User: The target is a DAC domain-containing protein from Lysinibacillus sp. D4A1_S13: MKNNNHLKLLEGLKKVSPGTILREGIENIVQAKMGSIIVLSDLKKVRKIFNGGFRIDCKLTPSKLYELSKMDGALILNEDGTRIIYANTHLFPNPRISTTETGIMHQTAERVAKQIKVVVLAISKNRNIVTLYLGDLKYDLRDIGLILDEANS

The starting binder is this minibinder: PSPEEIRKIIDKIRKIAKKNRKAKSLKDIVDIVKDLKKPIKETEDEVIIELFDDQAKKVKRKIDAGAPFEEIRNFLLDTILWLKDIVENKL

This is the structural model for those sequences.
Amino acid sequence: MKNNNHLKLLEGLKKVSPGTILREGIENIVQAKMGSIIVLSDLKKVRKIFNGGFRIDCKLTPSKLYELSKMDGALILNEDGTRIIYANTHLFPNPRISTTETGIMHQTAERVAKQIKVVVLAISKNRNIVTLYLGDLKYDLRDIGLILDEANS
Amino acid sequence: PSPEEIRKIIDKIRKIAKKNRKAKSLKDIVDIVKDLKKPIKETEDEVIIELFDDQAKKVKRKIDAGAPFEEIRNFLLDTILWLKDIVENKL
Repeated sequence: MKNNNHLKLLEGLKKVSPGTILREGIENIVQAKMGSIIVLSDLKKVRKIFNGGFRIDCKLTPSKLYELSKMDGALILNEDGTRIIYANTHLFPNPRISTTETGIMHQTAERVAKQIKVVVLAISKNRNIVTLYLGDLKYDLRDIGLILDEANS
Repeated sequence: PSPEEIRKIIDKIRKIAKKNRKAKSLKDIVDIVKDLKKPIKETEDEVIIELFDDQAKKVKRKIDAGAPFEEIRNFLLDTILWLKDIVENKL
């Protein structure tokens, strides 16, 4: 892996590492079997590719992330993942941007990440998989929220 | 990282997971935190080193904050699984 892509991936992974507020909120969403798209971006970059939604502009907490994820559409957080800026947004990235995904939610998330080069998280409602997109990079975070019972081994 | 480096790191993570499963006191947790730093000696991969070190610091903060033992043990389990998954995916 090239050093520049390596550092970008590190920054993305640290935002969803155990012990972060964002990770705790994501775990609640996964355990509730809900889906979500979460965009980590400064508002200037993402403003051009979303419409609608409600401006929230609050500090991120796990409970607020969870409750706002019940709405349709995407959550917009600031780049650091410390504030929730918008909820219930409609994302419209450039449809000509190529994608490796088959589902519309994941295609949208991948296109946003490629177009404005930010971290986008897609949470699958039917799987224990959270997918992180960053530019052209894709990483599946498996077993989020699972407690492995190693006492039986 | 090379396949051999990955295998060595995974072996150390598995040993740490076994210690965490059997942990019964904060002293056990402190020993486990020290063990989290051992895998980073098996590689020069900056991502792996930083992720392990960052998580070890979080455990120390929980200890210093007086978090309940079971909260720290569960956090360690979540950490171990997360680190294992990242290393196995060869980042």

How does it sit?

Advisor: All structures and binding effects here are computed, not measured. The binder's third helix lies along target His6, Leu10, Leu13 and Lys14 and reaches the loop at Ser17 and Pro18. Its fourth helix meets that loop too, along with target Leu13, Arg23 and Tyr139.

User: What does the substitution Lys58→Gln do to the binder?

Advisor: Lys58 hydrogen-bonds to target Ser17 and the Pro18 backbone. The variant is much less likely to bind, by the model. Glutamine only grazes the loop, so lysine's longer reach and charged tip probably matter.

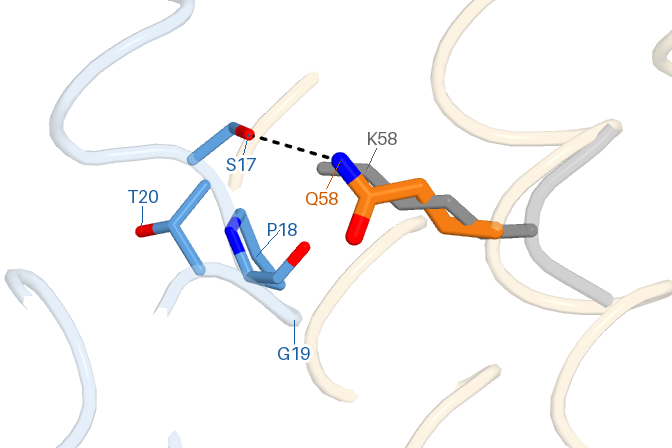
Lys58→Gln by target Ser17, Pro18 and Gly19, with the old side chain gray, the new one orange and target residues blue. Dashes in these pictures mark polar contacts in a single prediction; the discussion ignores those that don't recur across predictions.

User: And Glu50→Arg/Leu81→Ser/Leu91→Phe?

Advisor: Glu50 rests on target Leu10 and pairs with Lys14, while the leucines brush target Leu146 and Leu9. Binding is predicted to be less likely. Arginine keeps Leu10 but loses the salt bridge, one possible cause; the other two hardly touch.

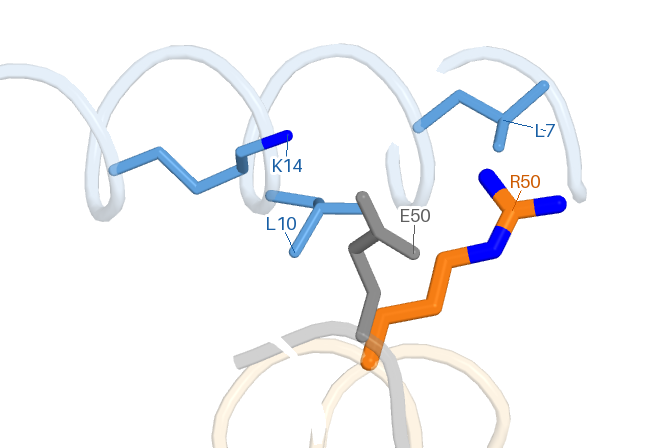
Glu50→Arg by target Leu10 and Lys14.

User: What about Glu46→Gln/Phe75→His/Asp85→Glu?

Advisor: Glu46 has no lasting contact, Phe75 covers target Pro18 and Gly19, and Asp85 hydrogen-bonds to target Tyr139. The modelled chance of binding falls sharply, and the binder has no reliable placement. A more polar ring may suit the loop poorly, but no substitution is isolated.

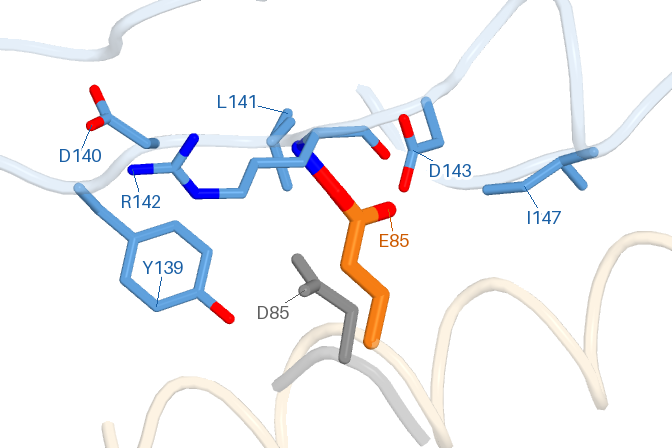
Asp85→Glu by target Tyr139 through Asp143.

User: Glu50→Lys/Leu51→Gln/Leu91→Tyr?

Advisor: Glu50 pairs with target Lys14, Leu51 lies against target Leu10 and Leu13, and Leu91 is peripheral. The model finds this variant far less likely to bind and cannot dock it confidently. Like charges and a polar group against leucines are both plausible costs.

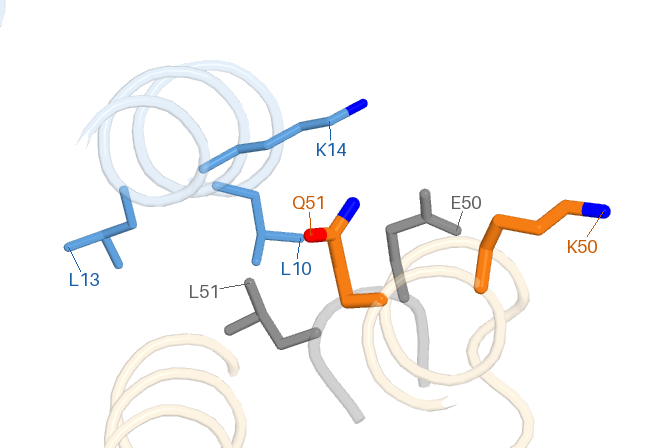
Leu51→Gln and Glu50→Lys by target Leu10, Leu13 and Lys14.

User: Asp85→Tyr alone?

Advisor: This replaces the hydrogen-bond partner of target Tyr139. By the model, it is less likely to bind. Yet tyrosine lies along target Tyr139 through Arg142 and bonds to the Asp140 and Arg142 backbones, so the added contacts don't explain the result.

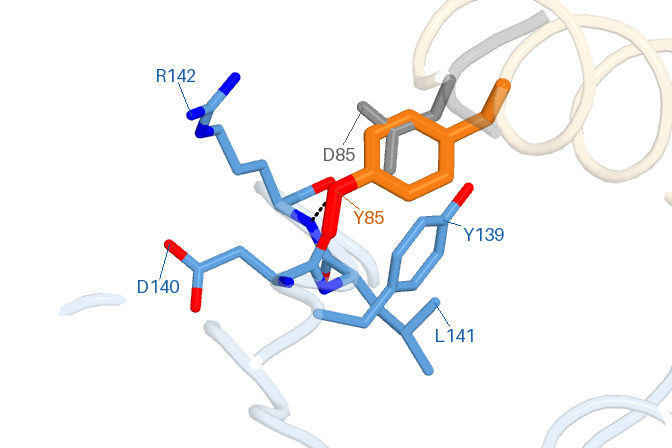
Asp85→Tyr by target Tyr139 through Arg142.

User: How does Asp45→Leu/Lys58→Glu/Leu77→Ile fare?

Advisor: Asp45 and Leu77 skim target His6 and Glu150, and Lys58 bonds to the loop. Predicted binding becomes much less likely, with no settled arrangement. Glutamate cannot donate lysine's hydrogen bonds, making it the main suspect.

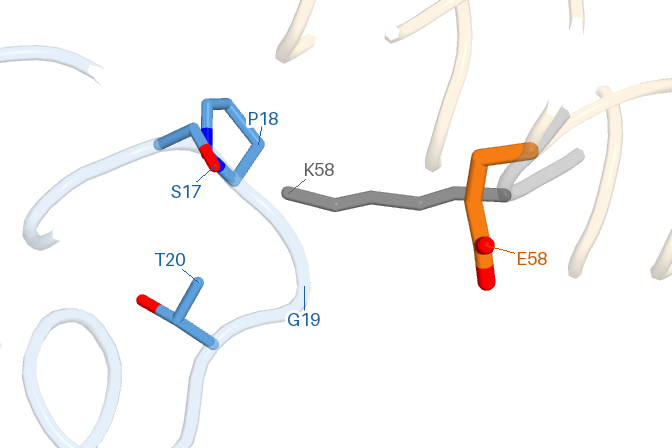
Lys58→Glu by target Ser17 and Pro18.

User: Lys58→Thr/Trp82→Gln/Ile86→Val?

Advisor: Beyond Lys58's bonds, Trp82 covers target Leu13, Ser17 and Pro18, and Ile86 meets target Leu13 and Tyr139. The variant is far less likely to bind in the model, which finds no dependable fit. Shrinking all three probably strips away both packing and hydrogen bonds.

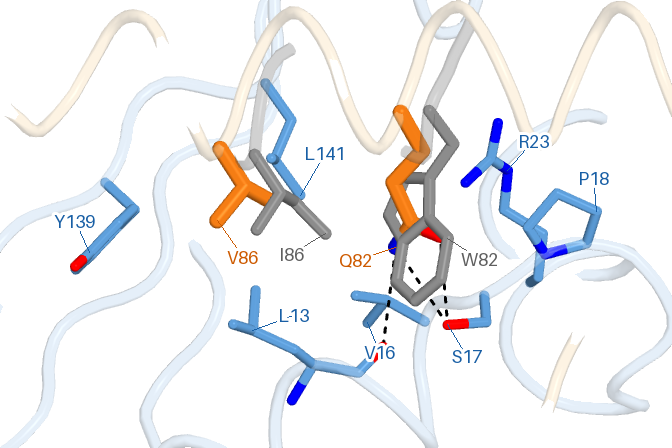
Trp82→Gln and Ile86→Val by target Leu13, Pro18 and Tyr139.

User: Val47→Ile/Gln55→Glu?

Advisor: Val47 touches target His6 and Leu10, and Gln55 bonds to the target's Pro18 backbone. The computed likelihood of binding drops steeply, leaving the placement uncertain. Glutamate lacks glutamine's hydrogen-bond donor, though isoleucine might also crowd its site.

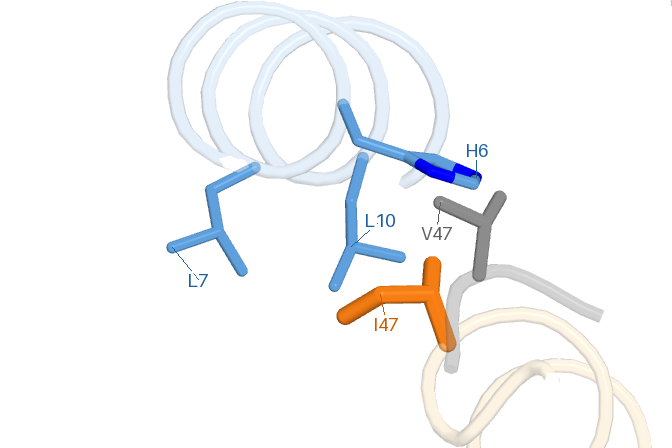
Val47→Ile laid onto the earlier design's pose, by target His6 and Leu10.

User: Gln55→Lys/Leu91→Phe?

Advisor: Gln55 bonds to target Pro18, and Leu91 grazes target Leu9. This pair is much less likely to bind, by the model, and no clear complex emerges. Lysine can donate hydrogen bonds, so its shape or charge may be unsuitable, or the phenylalanine may interfere.

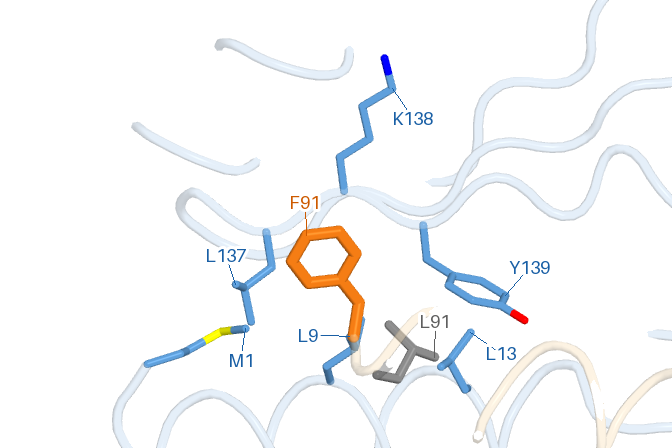
Leu91→Phe by target Leu9, Leu13 and Tyr139.

User: Asp78→Arg?

Advisor: Asp78 touches target Pro18 and pairs with Arg23, but sits near the like-charged Glu27. The model rates the variant more likely to bind, and it becomes the best design so far. Arginine keeps Pro18, pairs with Glu27 and reaches target Ile147, while binder Leu81 settles against target Leu146. Relieved repulsion and extra packing probably outweigh the lost Arg23 pairing.

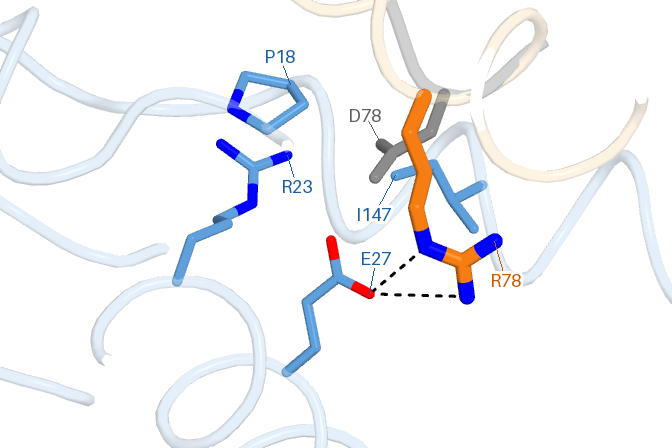
Asp78→Arg by target Pro18, Arg23, Glu27 and Ile147.

User: From there, Gln55→Phe/Asp85→Gln?

Advisor: Gln55 bonds to target Pro18; Asp85 bonds to target Tyr139 and lies near Arg142 and Asp143. Binding is less likely, by the model. Phenylalanine rests on the loop, and glutamine bonds to the Arg142 backbone. The binder shifts, losing Lys58's hydrogen bonds and Glu50's salt bridge, which may explain the decline.

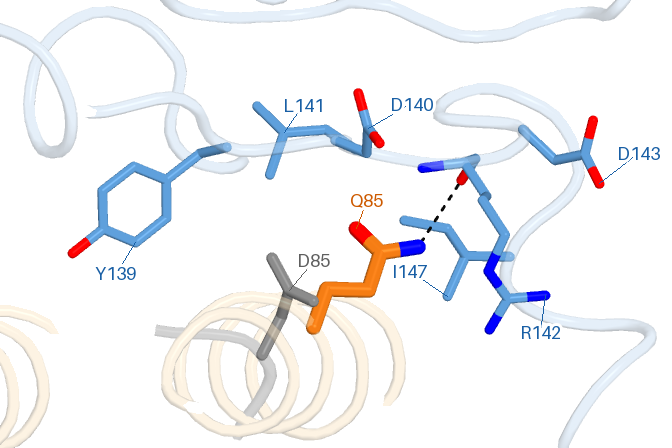
Asp85→Gln by target Tyr139, Leu141, Arg142 and Ile147.

User: Asp45→Leu/Lys58→Gly/Asn89→Arg?

Advisor: Asp45 skims target His6, Lys58 holds the loop, and Asn89 rests on target Tyr139. The prediction is that binding is far less likely, with no trustworthy orientation. Glycine removes lysine's bonds and may loosen the helix, though the others could contribute.

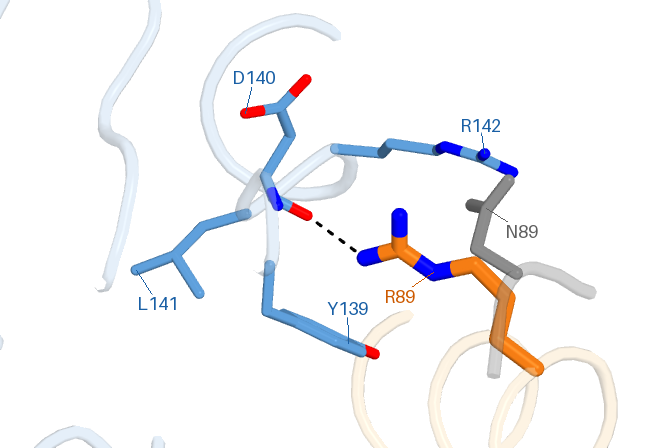
Asn89→Arg by target Tyr139, Asp140 and Arg142.

User: Arg78→Phe?

Advisor: Arg78 contacts target Pro18, Glu27 and Ile147. The variant is about as likely to bind, by the model, so arginine stays. Phenylalanine keeps only Ile147, and contacts elsewhere rearrange. The Glu27 salt bridge therefore seems dispensable; avoiding an acid and reaching Ile147 may matter more.

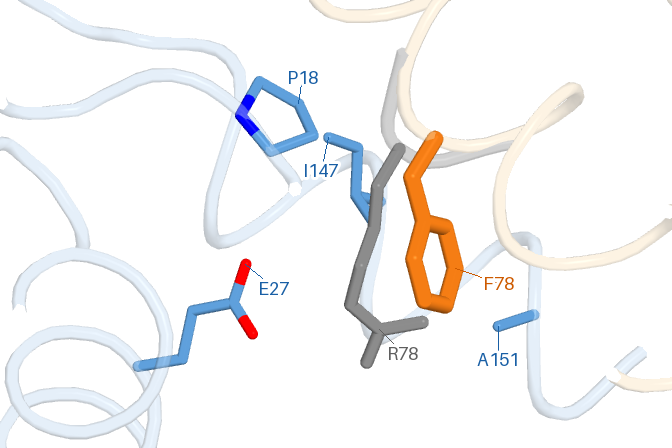
Arg78→Phe by target Pro18, Glu27 and Ile147.

User: Lys58→Ala/Arg78→Glu/Ile86→Phe?

Advisor: Lys58 bonds to the loop, Arg78 pairs with target Glu27, and Ile86 meets target Leu13 and Tyr139. The model makes this one less likely to bind. Phenylalanine touches both of isoleucine's partners, but alanine hardly reaches Pro18 and glutamate puts an acid beside Glu27 again. Either of those could be responsible.

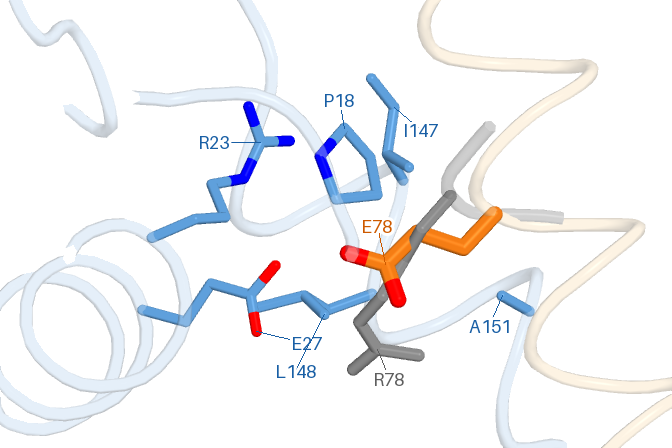
Arg78→Glu by target Pro18, Arg23 and Glu27.

User: Leu81→Phe/Asn89→Glu?

Advisor: Leu81 lies against target Leu146 and Ile147, and Asn89 against target Tyr139. Together the substitutions are predicted to make binding more likely, giving a new best design so far. Phenylalanine spans target Ile147 and Glu150, while glutamate pairs with target Arg142 despite nearby Asp140. Binder Arg21 also pairs with Glu150, and binder Asp85 loses its Tyr139 bonds. Broader packing or the new salt bridges could account for the gain.

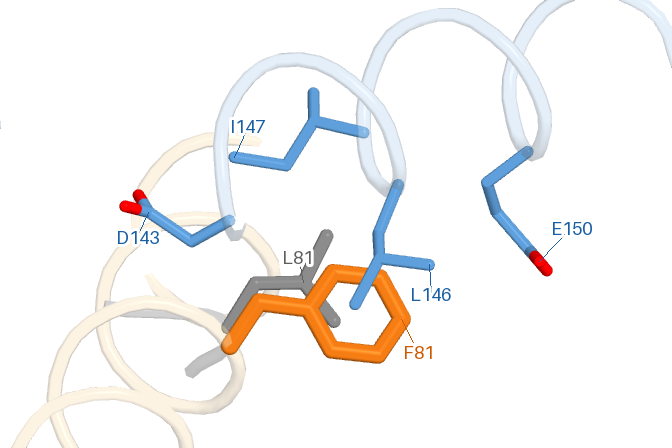
Leu81→Phe by target Leu146, Ile147 and Glu150.

User: On that design, Glu50→Ser/Trp82→Phe?

Advisor: Glu50 pairs with target Lys14, and Trp82 covers target Leu13, Ser17, Pro18 and Asp143. The modelled likelihood of binding is essentially unchanged, and neither substitution is kept. Serine loses the salt bridge and phenylalanine loses Leu13, suggesting that both contacts are expendable, unless the effects offset each other.

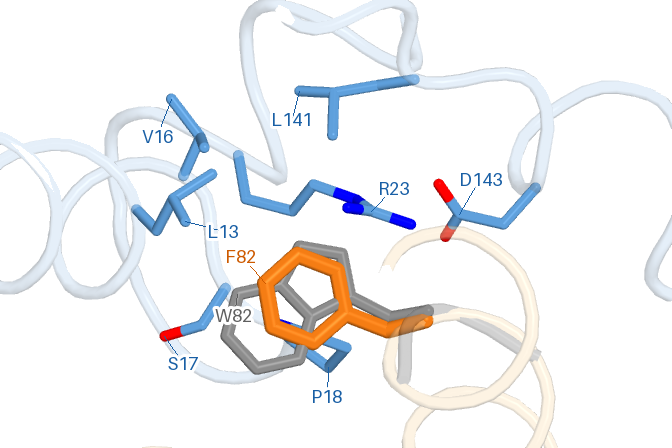
Trp82→Phe by target Leu13, Ser17, Pro18 and Asp143.

User: Arg21→Glu/Thr79→Ile?

Advisor: Arg21 pairs with target Glu150, and Thr79 just reaches target Pro18. This variant is less likely to bind, by the model. Isoleucine packs against Pro18, but glutamate has no stable partner and binder Gln55 loses its Pro18 bond. The lost polar contacts may outweigh the added packing.

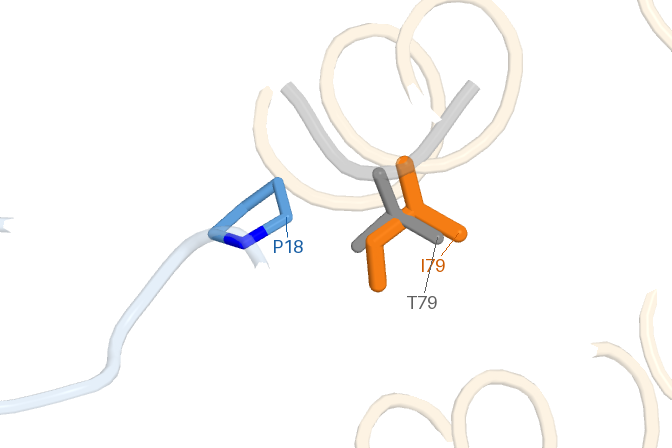
Thr79→Ile by target Pro18.

User: Asn74→His/Trp82→Phe/Glu89→Asn?

Advisor: Asn74 has no persistent contact, Trp82 covers the target's loop and Leu13, and Glu89 sits by target Tyr139, Asp140 and Arg142. By the model, the variant is more likely to bind, and all three substitutions are kept. Histidine makes no steady contact, phenylalanine trades Leu13 for target Val16, and asparagine bonds to the Asp140 backbone. Removing an acid near Asp140 may help, but no substitution can be credited alone.

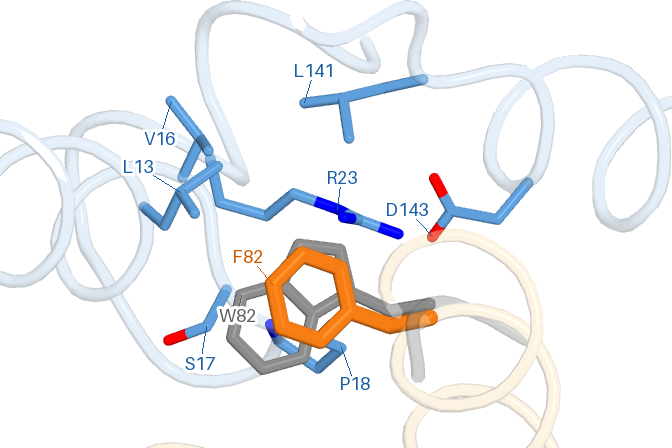
Trp82→Phe by target Leu13, Val16, Ser17 and Pro18.

User: Which design is best overall?

Advisor: That last variant: PSPEEIRKIIDKIRKIAKKNRKAKSLKDIVDIVKDLKKPIKETEDEVIIELFDDQAKKVKRKIDAGAPFEEIRHFLLRTIFFLKDIVENKL

It differs from the start by Asn74→His/Asp78→Arg/Leu81→Phe/Trp82→Phe. The model places it confidently and finds it much more likely to bind than the starting design.

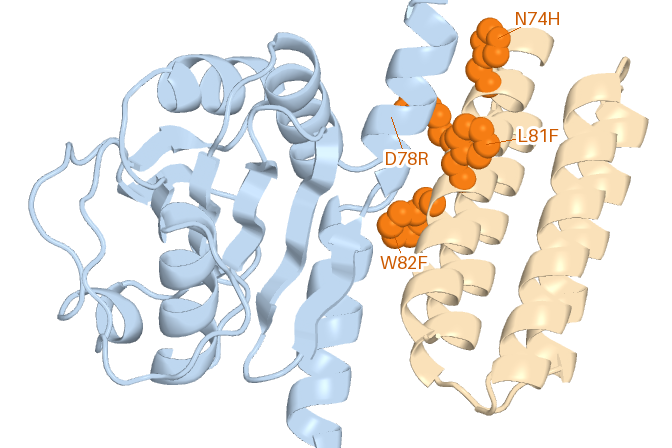
The final complex, with the target pale blue, the binder pale orange and side chains that differ from the start as orange spheres.

User: What does this target want from a binder?

Advisor: The predictions favor gripping the target's Ser17–Pro18 loop with hydrogen bonds from binder Lys58 and Gln55, and covering it with aromatic rings at binder positions 75 and 82. Nonpolar Leu51 and Ile86 on the binder suit the target's Leu10 and Leu13 patch.

At binder position 78, they favor a large, non-acidic side chain reaching target Ile147, with Phe81 alongside on target Leu146 and Ile147. Short, polar Asp85 and Asn89 suit the target backbone from Asp140 to Asp143.

They disfavor replacing Lys58, putting an acid near target Glu27, or placing tyrosine at binder position 85. Replacing Gln55 or putting a positive charge at binder position 50 also looks unfavorable, though those changes appear only in combination with others.